# Reshaping an antibody against an ascorbate-specific IIB protein

A loop glutamate, paired with both a lysine and an arginine of the starting antibody, marked an acidic site on the target, the ascorbate-specific IIB component of a phosphotransferase system (PTS) from Clostridia.

Target sequence: MKIATACGCGLGTCLLLKMTCERALKEMEITNFNVAHGDLGTMINADCDFFVITSDLEKYFDGSGKKYVSVQNVAGTDEMKEKLQTIIEELNL

Starting antibody Fv: VH: EVQLVESGGGLVQPGGSLRLSCAASGFDFKYKSFHWVRQAPGKGLEWVAVVFPLDGRINYADSVKGRFTISADTSKNTAYLQMNSLRAEDTAVYYCSRGIIDLKYAMDYWGQGTLVTVSS VL: DIQMTQSPSSLSASVGDRVTITCRASQDIGNDLAWYQQKPGKAPKLLIYSADNLQSGVPSRFSGSRSGTDFTLTISSLQPEDFATYYCQQIDYRRLTYTFGQGTKVEIK

Modelled complex:
């Protein structure tokens, strides 16, 4: 599965969001994934199955038809697993 | 290593109760599905119940609805099957199994089973 | 209330034979089907998930396919360790239904 992560903060925060996402996927025993990260402008049109974003970016995705989940804590692995399970089930990936 | 260990089987009279336990180890318990699957002597597999510990989703086979209750305790990495109002037709080996999302929750690991005998 | 009908209920075959086992769903289930192998006194082992995906560690002589509501497990060249009972199962994690077929016993001829 292809995942695009985006945040509205500095580059370190965007990389941390990607790392948290990858750690969560590995702990969920998911083996076939690609996670890309970047700022909103780069990532908004990324070719992916769904987006993982910080909650401050929800307004840019709502109504767009793009599939996404958002997290409050970019380092929160448990929150990330919960959100990933929900969207992976929803999209039947 | 992934392990599932069932316990709590035994001999019980009709109308009695038993509680089965499935102790899980070697993986992240909360983000999997857990199932009870039974097999009567000389018969095929029958799915009994499912629990998703993360959000508490549950369901049962029609043959056990109202009599059996599945649950999960994430603090103990254990799934349970409370079996009440037991009948002779509930006699079986009871397996615990897990499903993982990467396999669309197909059952990739199974315990070795625990025998429940319901007899006068 | 999905019913899964396996056929045949048993078959006899020799080492090296091509073996085909069929499972029919009573209504459309998409690819929501798994195949398991069970040997006497042992827990089942996952072979195939999502109709045609081979589980890690399962020999490539096992394959699965779907045509409508008909699902097939094929063993291309039967080996001595393949004499067992095989089960199909509907796996629907959205409706939480997990119905097994009745099983197919593969015996030595």
């Amino acid at each position: 599965m292809k995942i695009a992560t985006a945040c509205g903060c500095g580059l370190g925060t965007c990389l941390l969001l990607k790392m948290t996402c990858e750690r969560a996927l590995k702990e969920m025993e998911i083996t076939n994934f690609n996670v890309a990260h970047g700022d909103l402008g780069t990532m908004i049109n990324a070719d992916c199955d769904f987006f993982v974003i910080t909650s401050d970016l929800e307004k840019y995705f709502d109504g767009s038809g793009k599939k996404y989940v958002s997290v409050q804590n970019v380092a929160g692995t448990d929150e990330m697993k919960e959100k990933l399970q929900t969207i992976i089930e929803e999209l039947n990936l | 290593e992934v392990q599932l260990v069932e316990s709590g089987g035994g001999l019980v009279q009709p109308g009695g109760s038993l509680r089965l336990s499935c102790a899980a180890s070697g993986f992240d318990f909360k983000y999997k599905s857990f199932h009870w699957v039974r097999q009567a002597p000389g018969k095929g597999l029958e799915w009994v119940a499912v629990v998703f510990p993360l959000d508490g989703r549950i369901n049962y086979a029609d043959s056990v609805k109202g009599r059996f209750t599945i649950s999960a305790d994430t603090s103990k990495n254990t799934a349970y099957l409370q079996m009440n109002s037991l009948r002779a037709e509930d006699t079986a080996v009871y397996y615990c199994s897990r499903g993982i999302i990467d396999l669309k929750y197909a059952m990739d690991y199974w315990g070795q089973g625990t025998l429940v005998t319901v007899s006068s | 209330d999905i019913q899964m009908t396996q056929s045949p209920s048993s078959l006899s075959a020799s080492v090296g034979d091509r073996v085909t086992i069929t499972c029919r769903a009573s209504q459309d289930i998409g690819n929501d089907l798994a195949w398991y192998q069970q040997k006497p006194g042992k827990a089942p082992k996952l072979l195939i998930y999502s109709a045609d995906n081979l589980q890690s560690g399962v020999p490539s002589r096992f394959s699965g396919s779907r045509s409508g509501t008909d699902f097939t497990l094929t063993i291309s060249s039967l080996q001595p360790e393949d004499f067992a009972t095989y089960y199909c199962q509907q796996i629907d994690y959205r409706r939480l239904t997990y119905t097994f077929g009745q099983g197919t016993k593969v015996e030595i001829k």

All structures and binding effects described here were computed, not measured. Antibody residues are labelled heavy or light and numbered sequentially along each chain; all other residues belong to the target.

## Round 1: heavy I100H

Heavy I100H was predicted to improve binding. Isoleucine had only grazed target E29, the loop glutamate, whereas histidine rested against it and hydrogen-bonded to its backbone. A polar ring probably suited this loop better, although heavy K32 lost its packing against E29 and light R94 its packing against N92. The swap was kept.

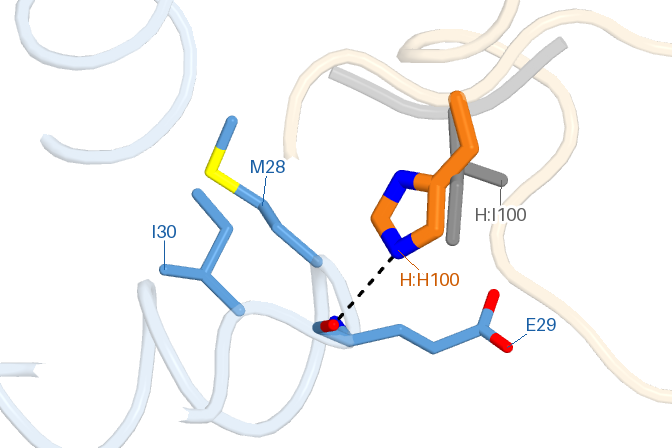
Heavy I100H, with the old side chain in gray, the new one in orange and target M28, E29 and I30 in blue. These views use one predicted model apiece and draw its polar contacts as dashes; the text counts only contacts that most of the models share.

## Round 2: heavy R98D

Heavy R98D was predicted to be severely damaging and was dropped. Arginine had formed a salt bridge with target E29, and the variant could not be placed reliably on the target. Aspartate plausibly turned an attraction into a repulsion.

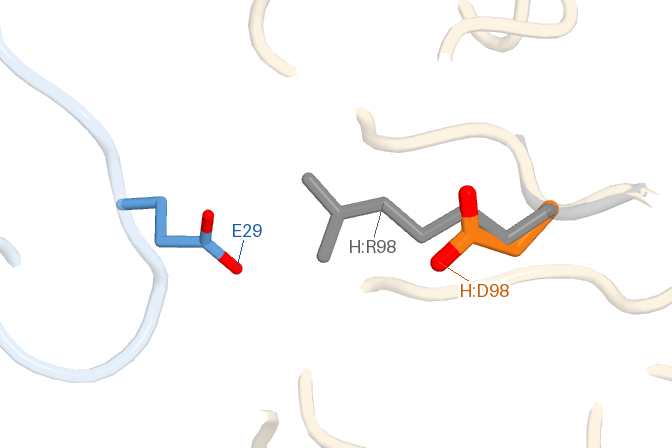
Heavy R98D near target E29, with the variant laid onto the earlier design's pose.

## Round 3: heavy Y31W/I101P

Heavy Y31W/I101P greatly underperformed in silico. Tryptophan lay against target M28 and K81 but gave up tyrosine's contact with E82 and its hydrogen bond to the D78 backbone. Proline still touched I30 but no longer reached Q85, I88 or E89. The salt bridge from heavy D28 to target K81 also disappeared. Either swap could have been responsible, and neither was kept.

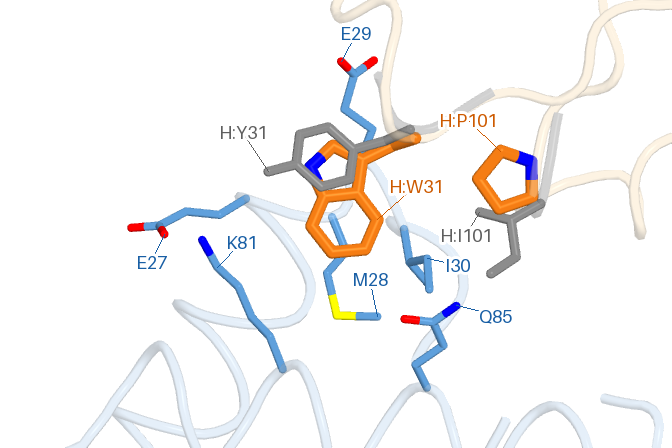
Heavy Y31W/I101P near target M28, I30, K81 and Q85, with the old binder laid onto the new pose.

## Round 4: heavy R57G

The predicted effect of heavy R57G was strongly negative. Glycine removed the side chain that had formed a salt bridge with target E89, and it may also have loosened CDR-H2. No dependable model of the complex emerged to support either explanation. Arginine stayed.

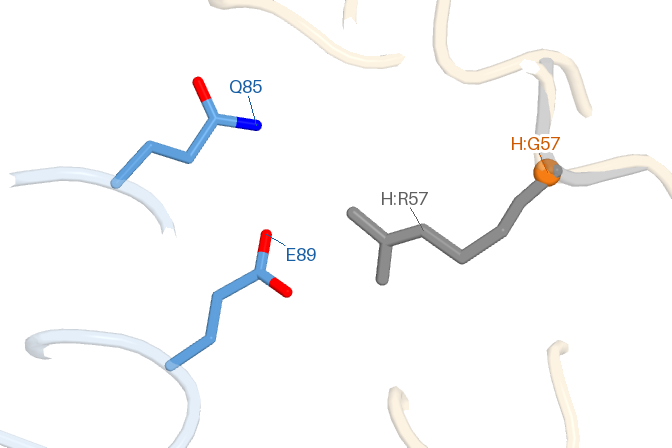
Heavy R57G near target Q85 and E89, with the variant laid onto the earlier design's pose.

## Round 5: heavy I101L

With heavy I101L, the modelled interface improved. Isoleucine at this CDR-H3 position had touched target I30, Q85, I88 and E89, while leucine kept only Q85 and I88. Elsewhere, heavy Y31 reached M28 and heavy D102 gained a hydrogen bond to the T31 backbone. Moving the side-chain branch outward may have let these residues settle. The swap joined heavy I100H in the best design so far.

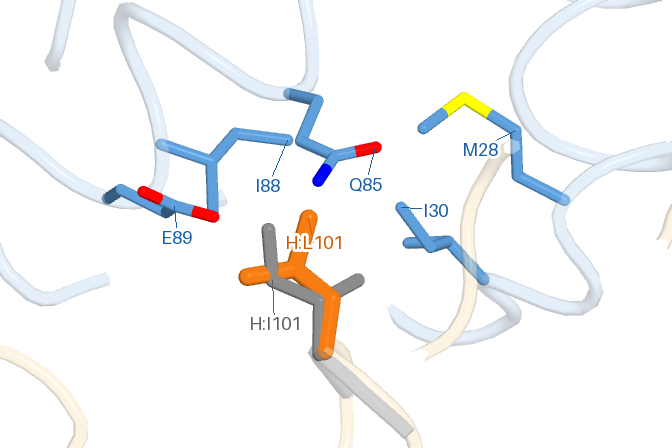
Heavy I101L among target M28, I30, Q85, I88 and E89.

## Round 6: heavy R98W

Heavy R98W was predicted to impair binding sharply and was discarded. Tryptophan made no lasting contact in place of the salt bridge to target E29, and heavy D28 lost its bridge to K81. New hydrogen bonds elsewhere, to T31 and N92, did not compensate. Together with round 2, this suggested that the base of CDR-H3 needed a positive charge.

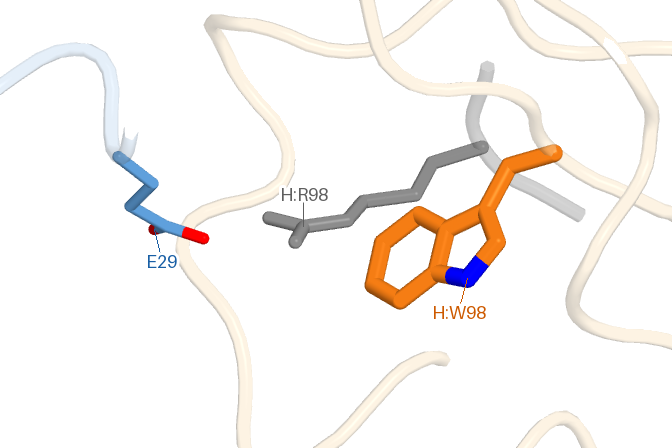
Heavy R98W near target E29.

## Round 7: heavy D102N

Heavy D102N underperformed the best design so far in silico. Asparagine still leaned on target I30 but lost the hydrogen bond to the T31 backbone, a likely source of the setback. The swap was not retained.

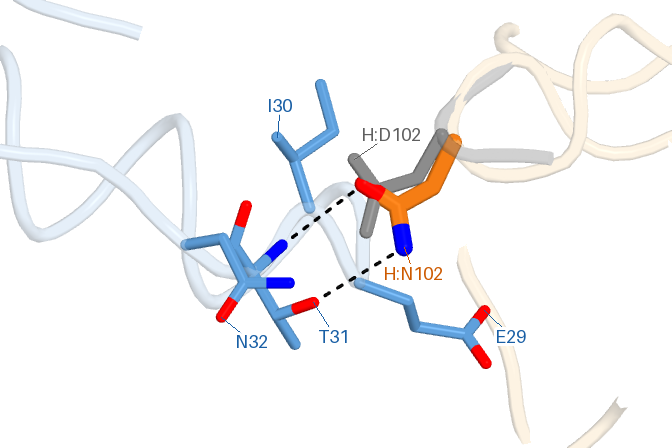
Heavy D102N beside target E29, I30, T31 and N32.

## Round 8: heavy L54S/D102H

Heavy L54S/D102H was predicted to be advantageous. In CDR-H2, serine traded leucine's packing against target E82 and Q85 for a hydrogen bond to Q85. Histidine preserved the contacts with I30 and the T31 backbone, and added packing and a side-chain hydrogen bond with T31. Heavy K30 also gained a salt bridge to D78. Better polar pairing probably helped, though the contributions could not be separated. Both swaps were carried forward.

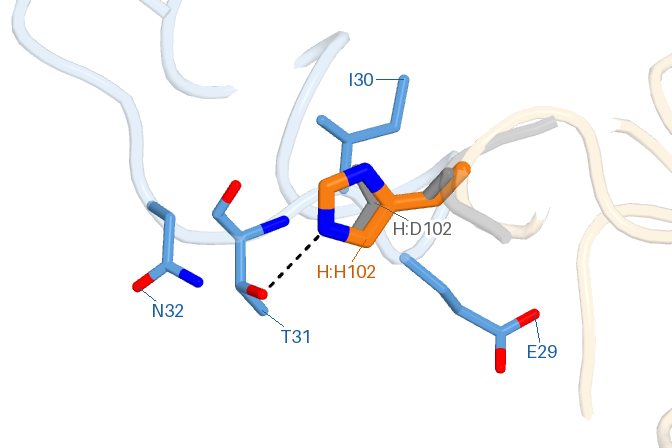
Heavy D102H beside target E29, I30, T31 and N32.

## Round 9: heavy K30R

With heavy K30R, the modelled interface deteriorated. Arginine maintained the salt bridge from CDR-H1 to target D78 but brought its positive charge close to K81, while heavy D28 approached the similarly acidic E27. These repulsions may explain why so conservative a change was costly. Lysine remained.

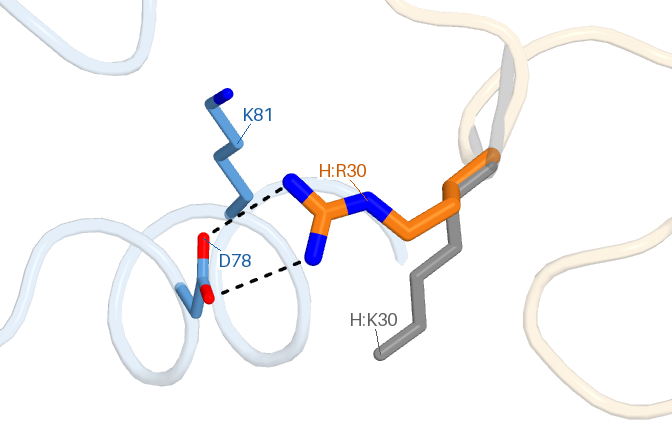
Heavy K30R near target D78 and K81.

## Round 10: heavy H100Y

Heavy H100Y was predicted to be highly damaging and was rejected. Like histidine, tyrosine lay against target E29 and bonded to its backbone, so its own contacts did not explain the result. The larger ring may have disturbed its neighbours, since heavy K32 lost a hydrogen bond to the M28 backbone.

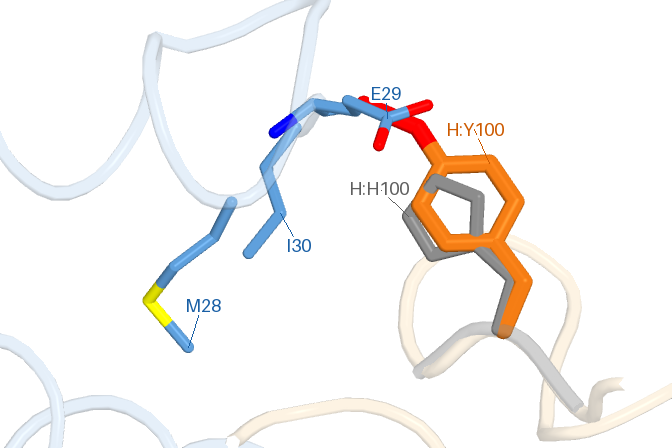
Heavy H100Y beside target M28, E29 and I30.

## Round 11: heavy D28S/S54A

Heavy D28S/S54A had a strongly negative predicted effect. Serine hydrogen-bonded to target E27 and E29 in place of aspartate's salt bridge to K81, and alanine could not keep the hydrogen bond to Q85. Heavy K30 and Y31 also lost their bonds to D78, suggesting that CDR-H1 had shifted. Neither swap was tested alone, and both were dropped.

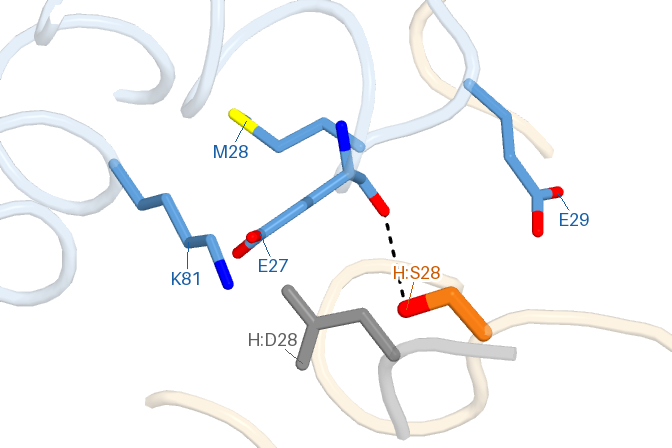
Heavy D28S near target E27, M28, E29 and K81.

## Round 12: heavy D28N/L101V

Heavy D28N/L101V was predicted to impair binding greatly, and the pair was discarded. Asparagine behaved as serine had, bonding to target E27 and E29 while the CDR-H1 salt bridges to K81 and D78 vanished. The shorter valine touched I30 and I88 but missed Q85. The recurring pattern pointed to the charge of heavy D28, although valine may have shared the blame.

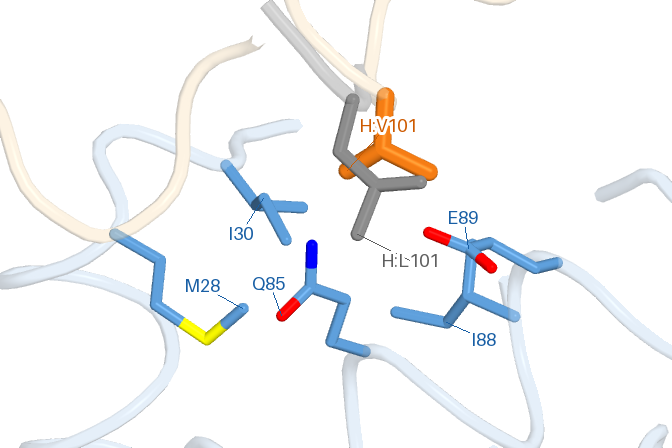
Heavy L101V among target M28, I30, Q85, I88 and E89.

## Round 13: heavy H102N

Heavy H102N was predicted to be tolerated, with no clear gain, so histidine stayed. Asparagine lost the packing against target T31 but kept the hydrogen bonds to its backbone and side chain. In the design of round 7, asparagine had lacked those bonds, so bonding to T31 seemed to matter more than which residue supplied it.

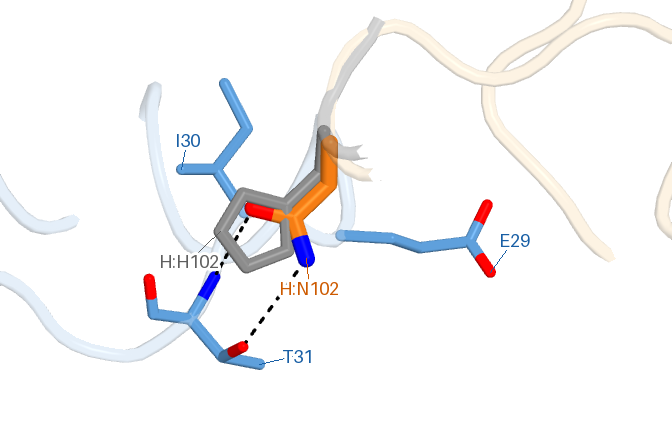
Heavy H102N beside target E29, I30 and T31.

## Round 14: heavy Y31F

Heavy Y31F left predicted binding essentially unchanged and was not adopted. Phenylalanine remained against target K81 and E82 but lost the contacts with M28, D78 and Q85, including the D78 hydrogen bonds. The hydroxyl appeared dispensable, though a new salt bridge from heavy K30 to E82 may have offset its loss.

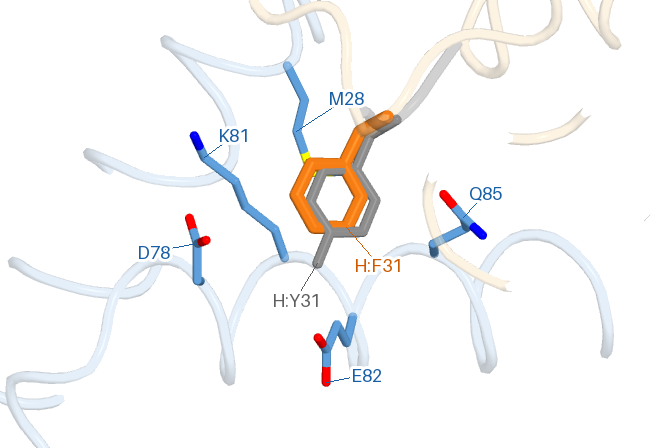
Heavy Y31F among target M28, D78, K81, E82 and Q85.

## Round 15: heavy F52Y

The predicted effect of heavy F52Y was neutral. Either ring at this CDR-H2 position merely brushed target E89, and the added hydroxyl found no partner on the target. Phenylalanine was retained.

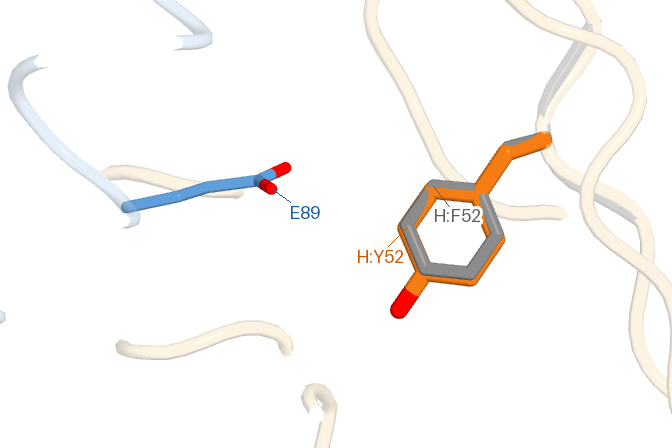
Heavy F52Y near target E89.

## Round 16: light Y93I

Light Y93I roughly matched the best design so far in silico and was not taken forward. Isoleucine preserved the packing against target E89 but lost tyrosine's hydrogen bonds to the E89 backbone and to N92. Those bonds from CDR-L3 apparently added little, perhaps because water could satisfy the same groups.

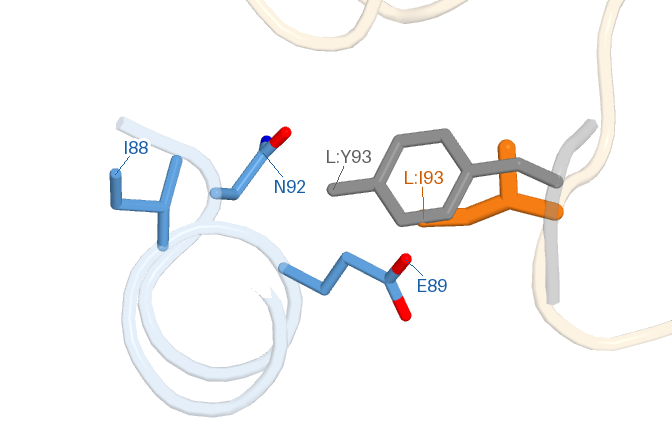
Light Y93I near target I88, E89 and N92.

## The resulting design

The best design overall came from round 8. It carried heavy L54S/I100H/I101L/D102H and far outperformed the starting antibody in silico, with a confidently modelled interface.

Final sequence: VH: EVQLVESGGGLVQPGGSLRLSCAASGFDFKYKSFHWVRQAPGKGLEWVAVVFPSDGRINYADSVKGRFTISADTSKNTAYLQMNSLRAEDTAVYYCSRGHLHLKYAMDYWGQGTLVTVSS VL: DIQMTQSPSSLSASVGDRVTITCRASQDIGNDLAWYQQKPGKAPKLLIYSADNLQSGVPSRFSGSRSGTDFTLTISSLQPEDFATYYCQQIDYRRLTYTFGQGTKVEIK

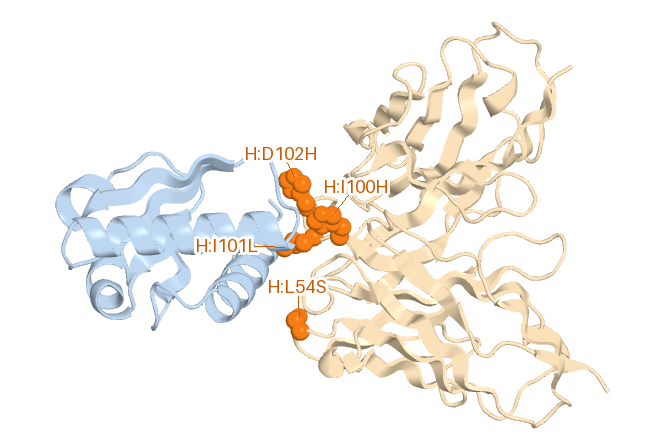
The final complex, with the target in pale blue, the binder in pale orange and side chains that differ from the start as orange spheres.

## What this target wants from a binder

The predictions favored matched charges: heavy R98 facing target E29, heavy R57 facing E89, heavy K30 facing D78 and, on evidence from paired swaps, heavy D28 facing K81. In CDR-H3, they favored histidine at heavy 100 against E29, leucine at heavy 101 against Q85 and I88, and a polar residue at heavy 102 that bonded to T31. Heavy S54 offered a hydrogen bond to Q85, though its separate value was unknown. Packing seemed sufficient at heavy 31, with tyrosine or phenylalanine, and at light 93, with tyrosine or isoleucine.

The predictions argued against removing those salt bridges, placing arginine at heavy 30 or enlarging heavy 100 to tyrosine. Tryptophan at heavy 31 and proline or valine at heavy 101 also looked risky, although each was tried only alongside another swap.